A nanobody against a Pseudomonadaceae DUF2845 protein

The surface our nanobody covers is made mostly of strands, with loops around the edges, and it mixes hydrophobic side chains with long polar and charged ones. It belongs to our target, a DUF2845 domain-containing protein from Pseudomonadaceae.

Here is the target: MKLSLLGWCAILGLAAGLLGPAQASMRCGTELIDTGALLEDVLKYCGEPQQRSLEEPVDEHGYLIRGAVAVEQWRYGPDNGMYRYLRFLDGRLVEIRARRY

And here is the starting binder: EVQLLESGGGEVQPGGSLRLSCAASGFISEDDIMSWYRQAPGKQREWVSIIAPGDSTFYAESVKGRFTISRDNAKNTLYLQMSSLRAEDTAVYYCARLDDGGGDWLSRPPRFYWGQGTLVTVKP

Structure prediction before any mutation:
């Protein structure tokens, strides 16, 4: 497909909006999960994420920061093109974002 | 590049109050997670409070109701208002910024950026 100059502008617009705004909650079945929830409860009501990572934070030079709590990041989806990204600090849900691709 | 500098620490009597500040040398976005941690002598660093996008706030149970996190984006400054201080609150307090990982949180490890710390001493 050949993209016009107008097509390039549209592509640039899409690249600028990679993540949606932070959300205070998400729904899993009949349950509403709010930020502040414990990781165990999110797992119980929302099930296993399709992808997860558990990592210690690193500094700008790549060294592990002793004493920092682990950061755990989950991805749910795709579900009709919707992805949900969750970030946990010390087992507590602190951030939810949604993204449609 | 953002650098973080804490201030406002000092000695205080039990029941007293202090306000800690964390000045950033660069821009702090409303989309950043900002936090306070503390480390008492001989103990691991522990989180104290987190302010997340949308100004959602979270507190460790040991400080809930006594400490308040806030930020002033116009001044690129994070605050921790501490009240009803106790001896067990004695620690070096650190400001931290968690980067947003760009558009894909799962493609690289998240990074915390730390300040140098400010000492709070609650006298017996």
């Amino acid at each position: 497909m050949k993209l016009s100059l107008l097509g390039w502008c549209a592509i640039l617009g899409l690249a600028a909006g990679l993540l949606g705004p932070a959300q205070a909650s998400m729904r899993c079945g009949t349950e509403l999960i709010d930020t502040g929830a414990l990781l165990e409860d999110v797992l119980k009501y929302c099930g296993e994420p399709q992808q997860r990572s558990l990592e210690e934070p690193v500094d700008e030079h790549g060294y592990l920061i002793r004493g920092a709590v682990a950061v755990e990041q989950w991805r749910y989806g795709p579900d009709n093109g919707m992805y949900r990204y969750l970030r946990f600090l010390d087992g507590r849900l602190v951030e939810i974002r949604a993204r449609r691709y | 590049e953002v650098q973080l500098l804490e201030s406002g620490g000092g000695e205080v009597q039990p029941g007293g109050s202090l306000r800690l500040s964390c000045a950033a040398s660069g821009f702090i976005s409303e989309d950043d997670i900002m936090s306070w941690y503390r480390q008492a002598p001989g103990k691991q660093r522990e989180w104290v409070s987190i302010i997340a996008p949308g100004d959602s706030t979270f507190y460790a149970e040991s400080v809930k109701g006594r400490f308040t996190i806030s930020r002033d984006n116009a001044k690129n400054t994070l605050y921790l208002q501490m009240s009803s201080l106790r001896a067990e609150d004695t620690a070096v307090y650190y400001c931290a910024r968690l980067d947003d990982g760009g558009g894909d949180w799962l493609s690289r490890p998240p990074r915390f950026y730390w300040g140098q710390g400010t000492l709070v001493t609650v006298k017996p």

Numbering runs sequentially along each chain, without an antibody scheme. Every structure, and every gain, loss or tie, is a computational estimate rather than a measurement. We compare each variant with the template, meaning the best design so far.

We begin in CDR3 with F112L, which seems to do little to predicted binding. Leucine gives up the ring's contacts with target P57 and L89, but reaches I65 and keeps the backbone hydrogen bond to V58. The exchange may roughly balance, and the template stays.

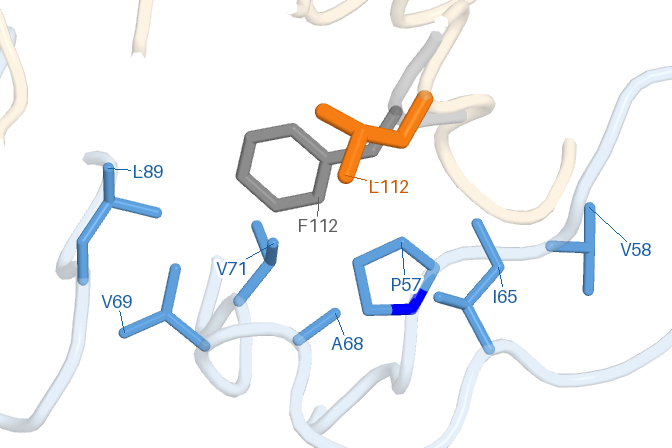
F112L near target P57, V58, I65 and L89, with the old side chain gray, the new one orange and target residues blue. Throughout, dashed lines are the polar contacts of just the one model drawn; the text follows the consensus of the predictions, so the two can differ.

Our model estimates that D31G, in CDR1, leaves binding about the same. Glycine loses the salt bridge to target R97, so that charge pair probably contributes little, as is common when water competes for both partners.

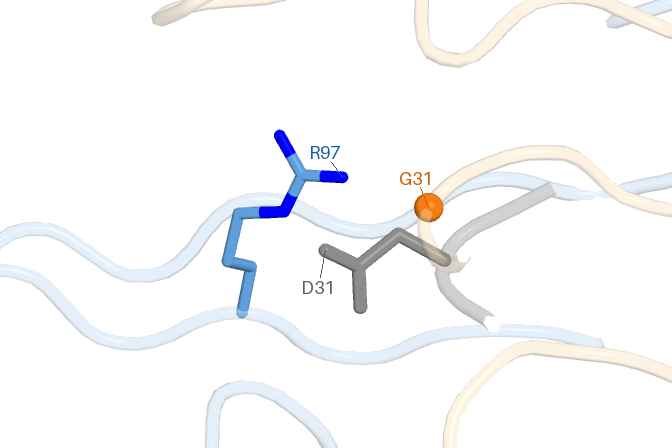
D31G beside target R97.

In the P110I variant, the binder's predicted hold is essentially unchanged. This CDR3 proline rests on target V71. Isoleucine also reaches target E55 and Q73 and adds backbone hydrogen bonds, while binder D99 loses one to target R87. The extra contacts bring no clear advantage, so proline stays.

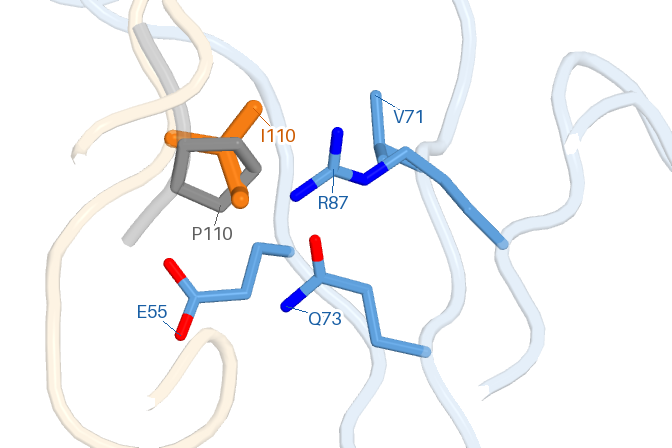
P110I with target E55, V71, Q73 and R87.

The A52W replacement, in CDR2, seems to hurt predicted binding badly. Alanine just grazes target V94, and with tryptophan the binder cannot be placed reliably. There is probably no room for so large a ring.

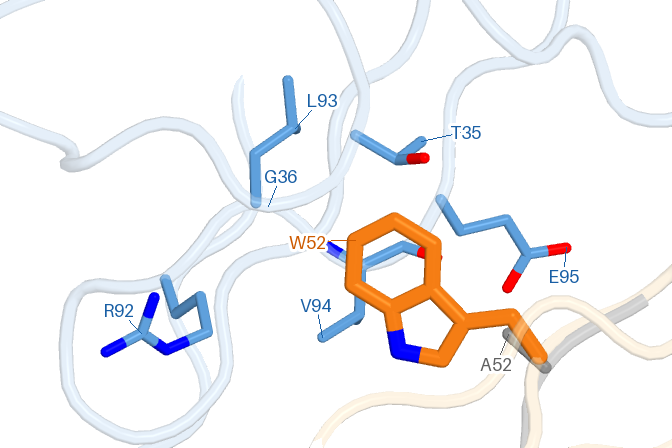
A52W laid onto the template's pose, near target T35, R92, V94 and E95.

Back in CDR3, we estimate that L106K makes little difference to binding. Leucine lies against target Q51, Q73 and R75, whereas lysine only brushes Q51. Apparently leucine gains little from that patch.

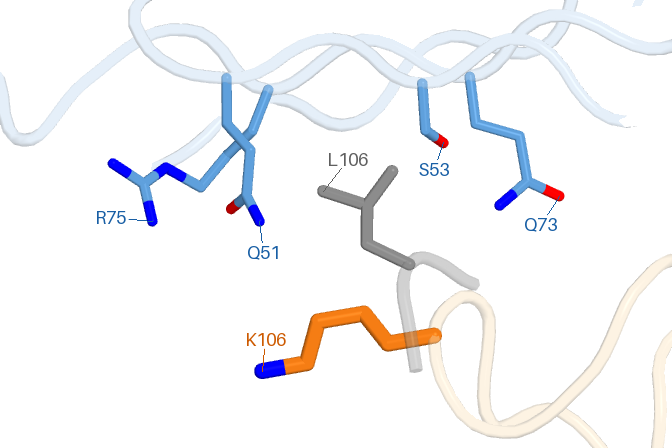
L106K with target Q51, S53, Q73 and R75.

With D31P in CDR1 and D99E, L106I and F112D in CDR3, the modelled hold is far weaker. All four original residues touch the target, but the variant has no dependable pose to compare. Putting a charge near target P57 and L89 could be costly, though we cannot single out one replacement.

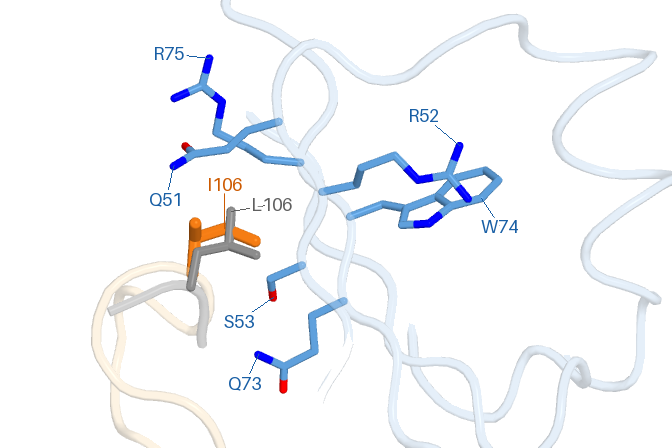
L106I near target Q51, Q73, W74 and R75.

The S56A replacement, in CDR2, appears neutral in the prediction. Both serine and alanine only skim target T35, so the hydroxyl seems to have little to do.

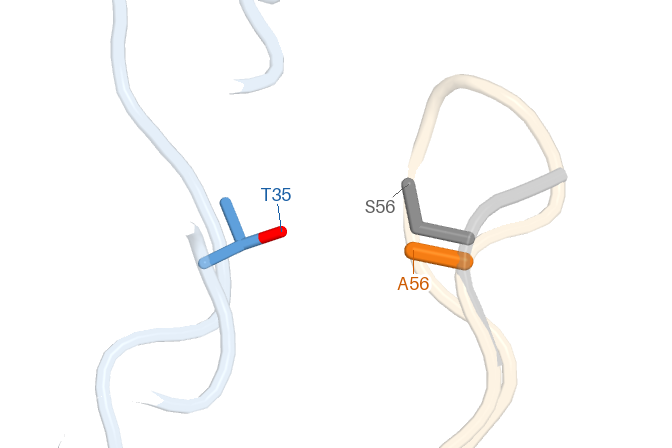
S56A beside target T35.

Our model estimates that F112V diminishes binding. The contacts with target P57, V58 and L89 give way to an uncertain pose. Since leucine is tolerated here, valine may be too short, or its branching near the backbone may suit the loop poorly.

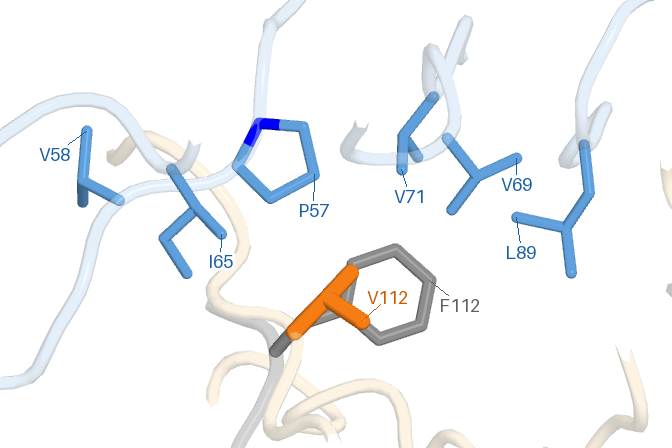
F112V among target P57, V58, V71 and L89.

In the L106F variant, the predicted hold is stronger. Phenylalanine keeps leucine's contacts with target Q51, Q73 and R75, and adds R52, S53, W74 and Y85. A broad, flat ring plausibly covers these strands better than leucine or lysine can. This variant becomes the template.

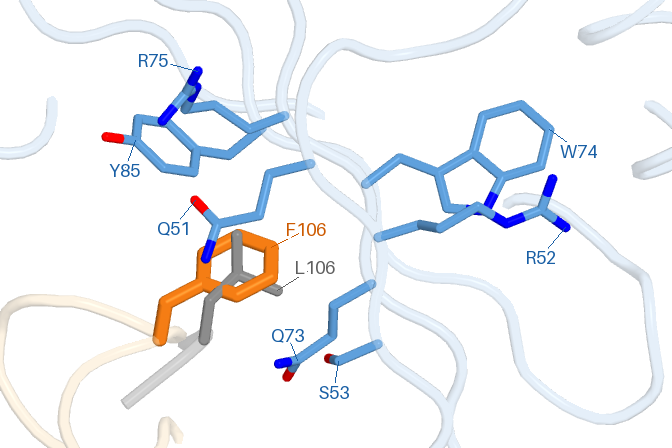
L106F with target Q51, R52, S53, Q73, W74, R75 and Y85.

On this new template, F112L again seems to do next to nothing for computed binding. Leucine keeps target P57, loses V71 and gains a backbone hydrogen bond with V58. It looks like another even trade, and it is not adopted.

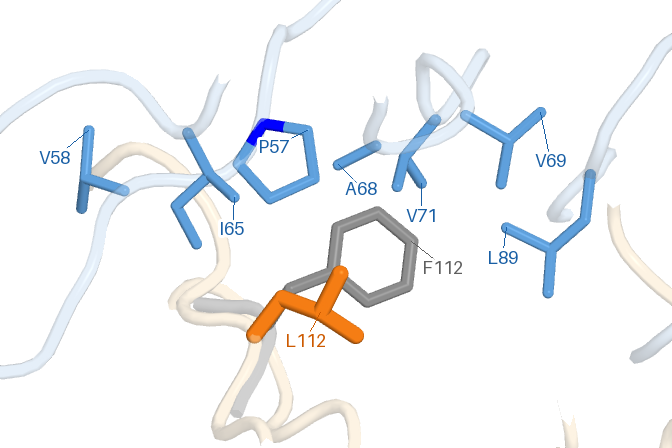
F112L near target P57, V58 and V71.

Now take D32T in CDR1, G54R and S56N in CDR2, and F112L together: our model estimates that they boost binding. Position 32 has no lasting contact either way. Positions 54 and 56, previously unengaged, now meet the target, with arginine against Q23 and A24 and asparagine hydrogen-bonding to T35. Binder L112 makes the same trade as before. The CDR2 contacts are a plausible explanation, but their effect is not isolated. All four replacements enter the template.

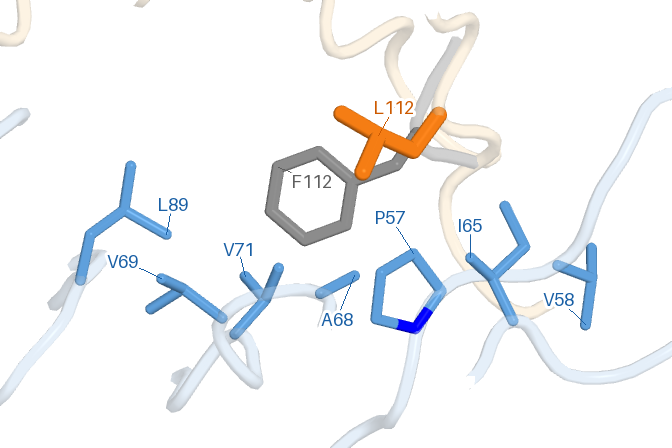
F112L with target P57, V58, V69, V71 and L89.

In the R54Y variant, the computed hold is weaker. Tyrosine leaves target Q23 and A24 for A22, hydrogen-bonding to its backbone. Elsewhere, binder N56 loses its bond to target T35, binder W105 loses target L19, and the salt bridge to target R97 passes from binder D31 to D100. That rearrangement may outweigh the new bond, and arginine stays.

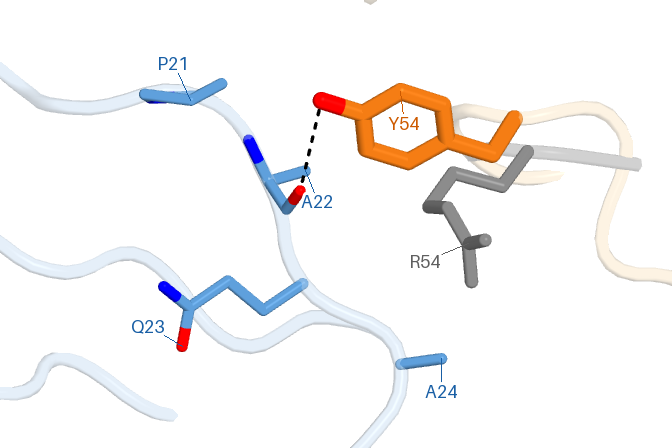
R54Y beside target P21, A22, Q23 and A24.

The W105F replacement, in CDR3, seems to hurt predicted binding. Phenylalanine still touches target Q73, Y85, L86, R87 and E95, but no longer reaches L19 or R97. This site appears to reward tryptophan's larger surface, which the template retains.

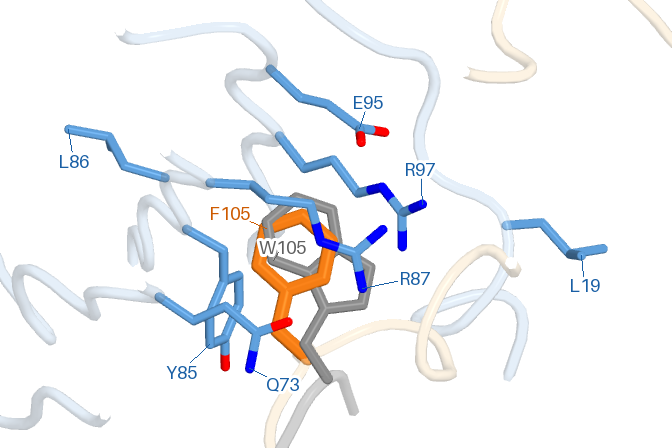
W105F among target L19, Y85, R87, E95 and R97.

We estimate that R108P, also in CDR3, improves binding. Neither residue stays in touch with the target, so direct contacts do not explain it. Elsewhere, binder I33 gains target V94 and framework Y37 hydrogen-bonds to target D90, while binder W105 loses its backbone bond to target Q73. Proline restricts the backbone and may steady a useful loop shape. It joins the template.

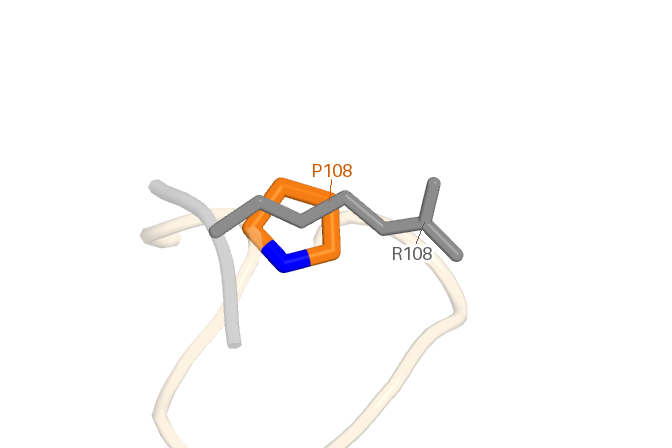
R108P, with no target residue close enough to draw.

With R54G, N56A, D100P and W105F together, the predicted hold is far weaker. CDR2 positions 54 and 56 lose touch with target A22 and T35, and position 105 loses target L19 and the hydrogen bond to the backbone of L86. Binder P100 gains a backbone bond to target R87, but binder Y37 lets go of target D90. W105F probably contributes, given its result alone, though we cannot apportion the loss.

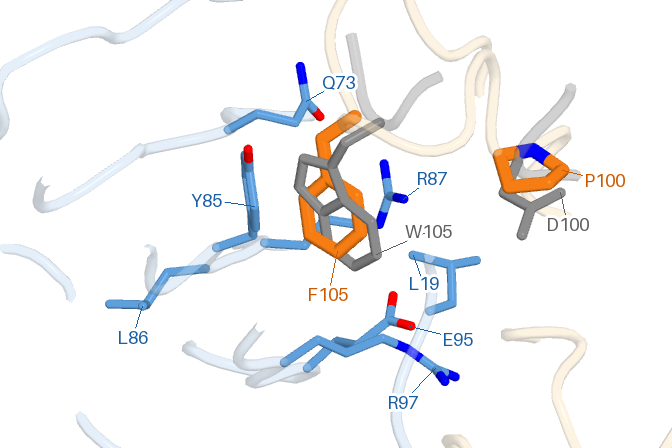
W105F and D100P near target L19, L86, R87 and R97.

The F106K replacement seems to weaken modelled binding. The ring's spread across target Q51, R52, Q73, W74, R75 and Y85 disappears, and lysine finds no stable partner. Lysine ties with leucine here but loses to phenylalanine, which suggests that the cost lies mainly in removing the ring.

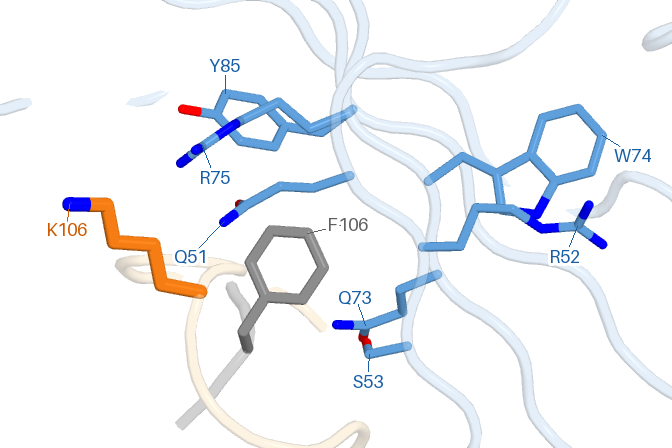
F106K with target Q51, R52, Q73, W74, R75 and Y85.

Our model estimates that D31E, I33N, F58S and P110N, spanning all three CDRs, greatly diminish binding. Binder E31 keeps the salt bridge to target R97. The other three exchange nonpolar side chains for polar ones that hydrogen-bond to existing neighbours: N33 to target V94, S58 to target T35, and N110 to target E55 and Q73. Binder Y37 and I50 also lose their packing against target V69 and L89, respectively. The new bonds may not repay the lost hydrophobic contact, although no replacement is isolated. The template stands.

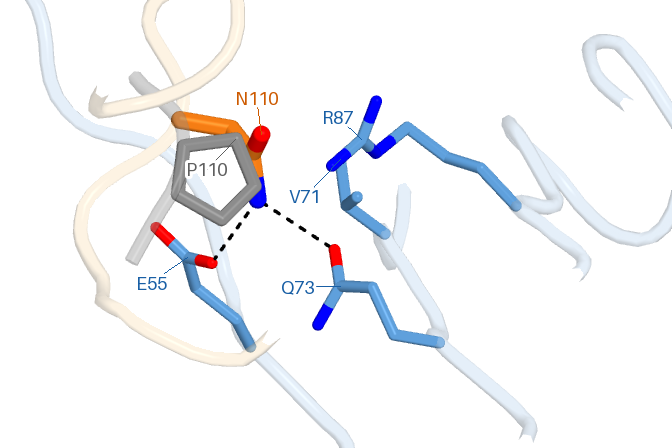
P110N with target E55, V71, Q73 and R87.

The best design overall therefore carries D32T, G54R, S56N, L106F, R108P and F112L. It is predicted to bind far better than the starting design, with moderate confidence in the modelled interface.

Here is its sequence: EVQLLESGGGEVQPGGSLRLSCAASGFISEDTIMSWYRQAPGKQREWVSIIAPRDNTFYAESVKGRFTISRDNAKNTLYLQMSSLRAEDTAVYYCARLDDGGGDWFSPPPRLYWGQGTLVTVKP

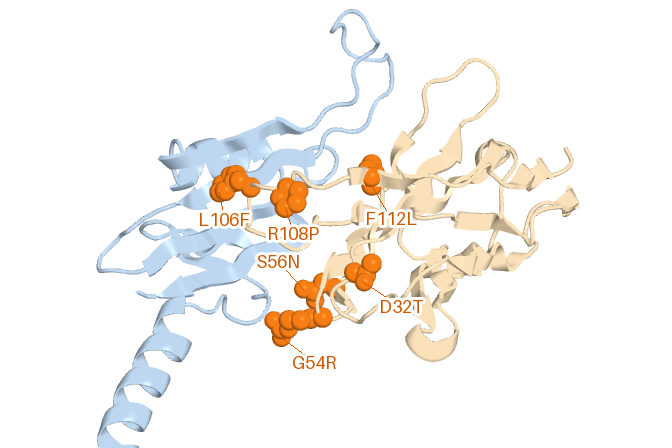
The final complex, with the target pale blue, the binder pale orange and side chains that differ from the start as orange spheres.

So what does this target want from a binder? The predictions favor two neighbouring CDR3 aromatics on its strands: tryptophan at 105, against target Y85, L86 and R87, and phenylalanine at 106, across target Q51 and Q73 to R75. They also favor proline at 108, perhaps for loop shape, and leucine or phenylalanine at 112. In CDR2, they favor a small residue at 52 and arginine over tyrosine at 54, while N56 is supported only as part of a group. Nonpolar packing from binder I33, F58 and P110 looks worth keeping, also on grouped evidence, and isoleucine is tolerated at 110.

The predictions argue against bulk at 52, a smaller ring at 105, losing the ring at 106, valine at 112, and trading several hydrophobic contacts for polar ones at once. The salt bridge from binder D31 appears dispensable. On this surface, they favor well-fitted packing over simply adding hydrogen bonds.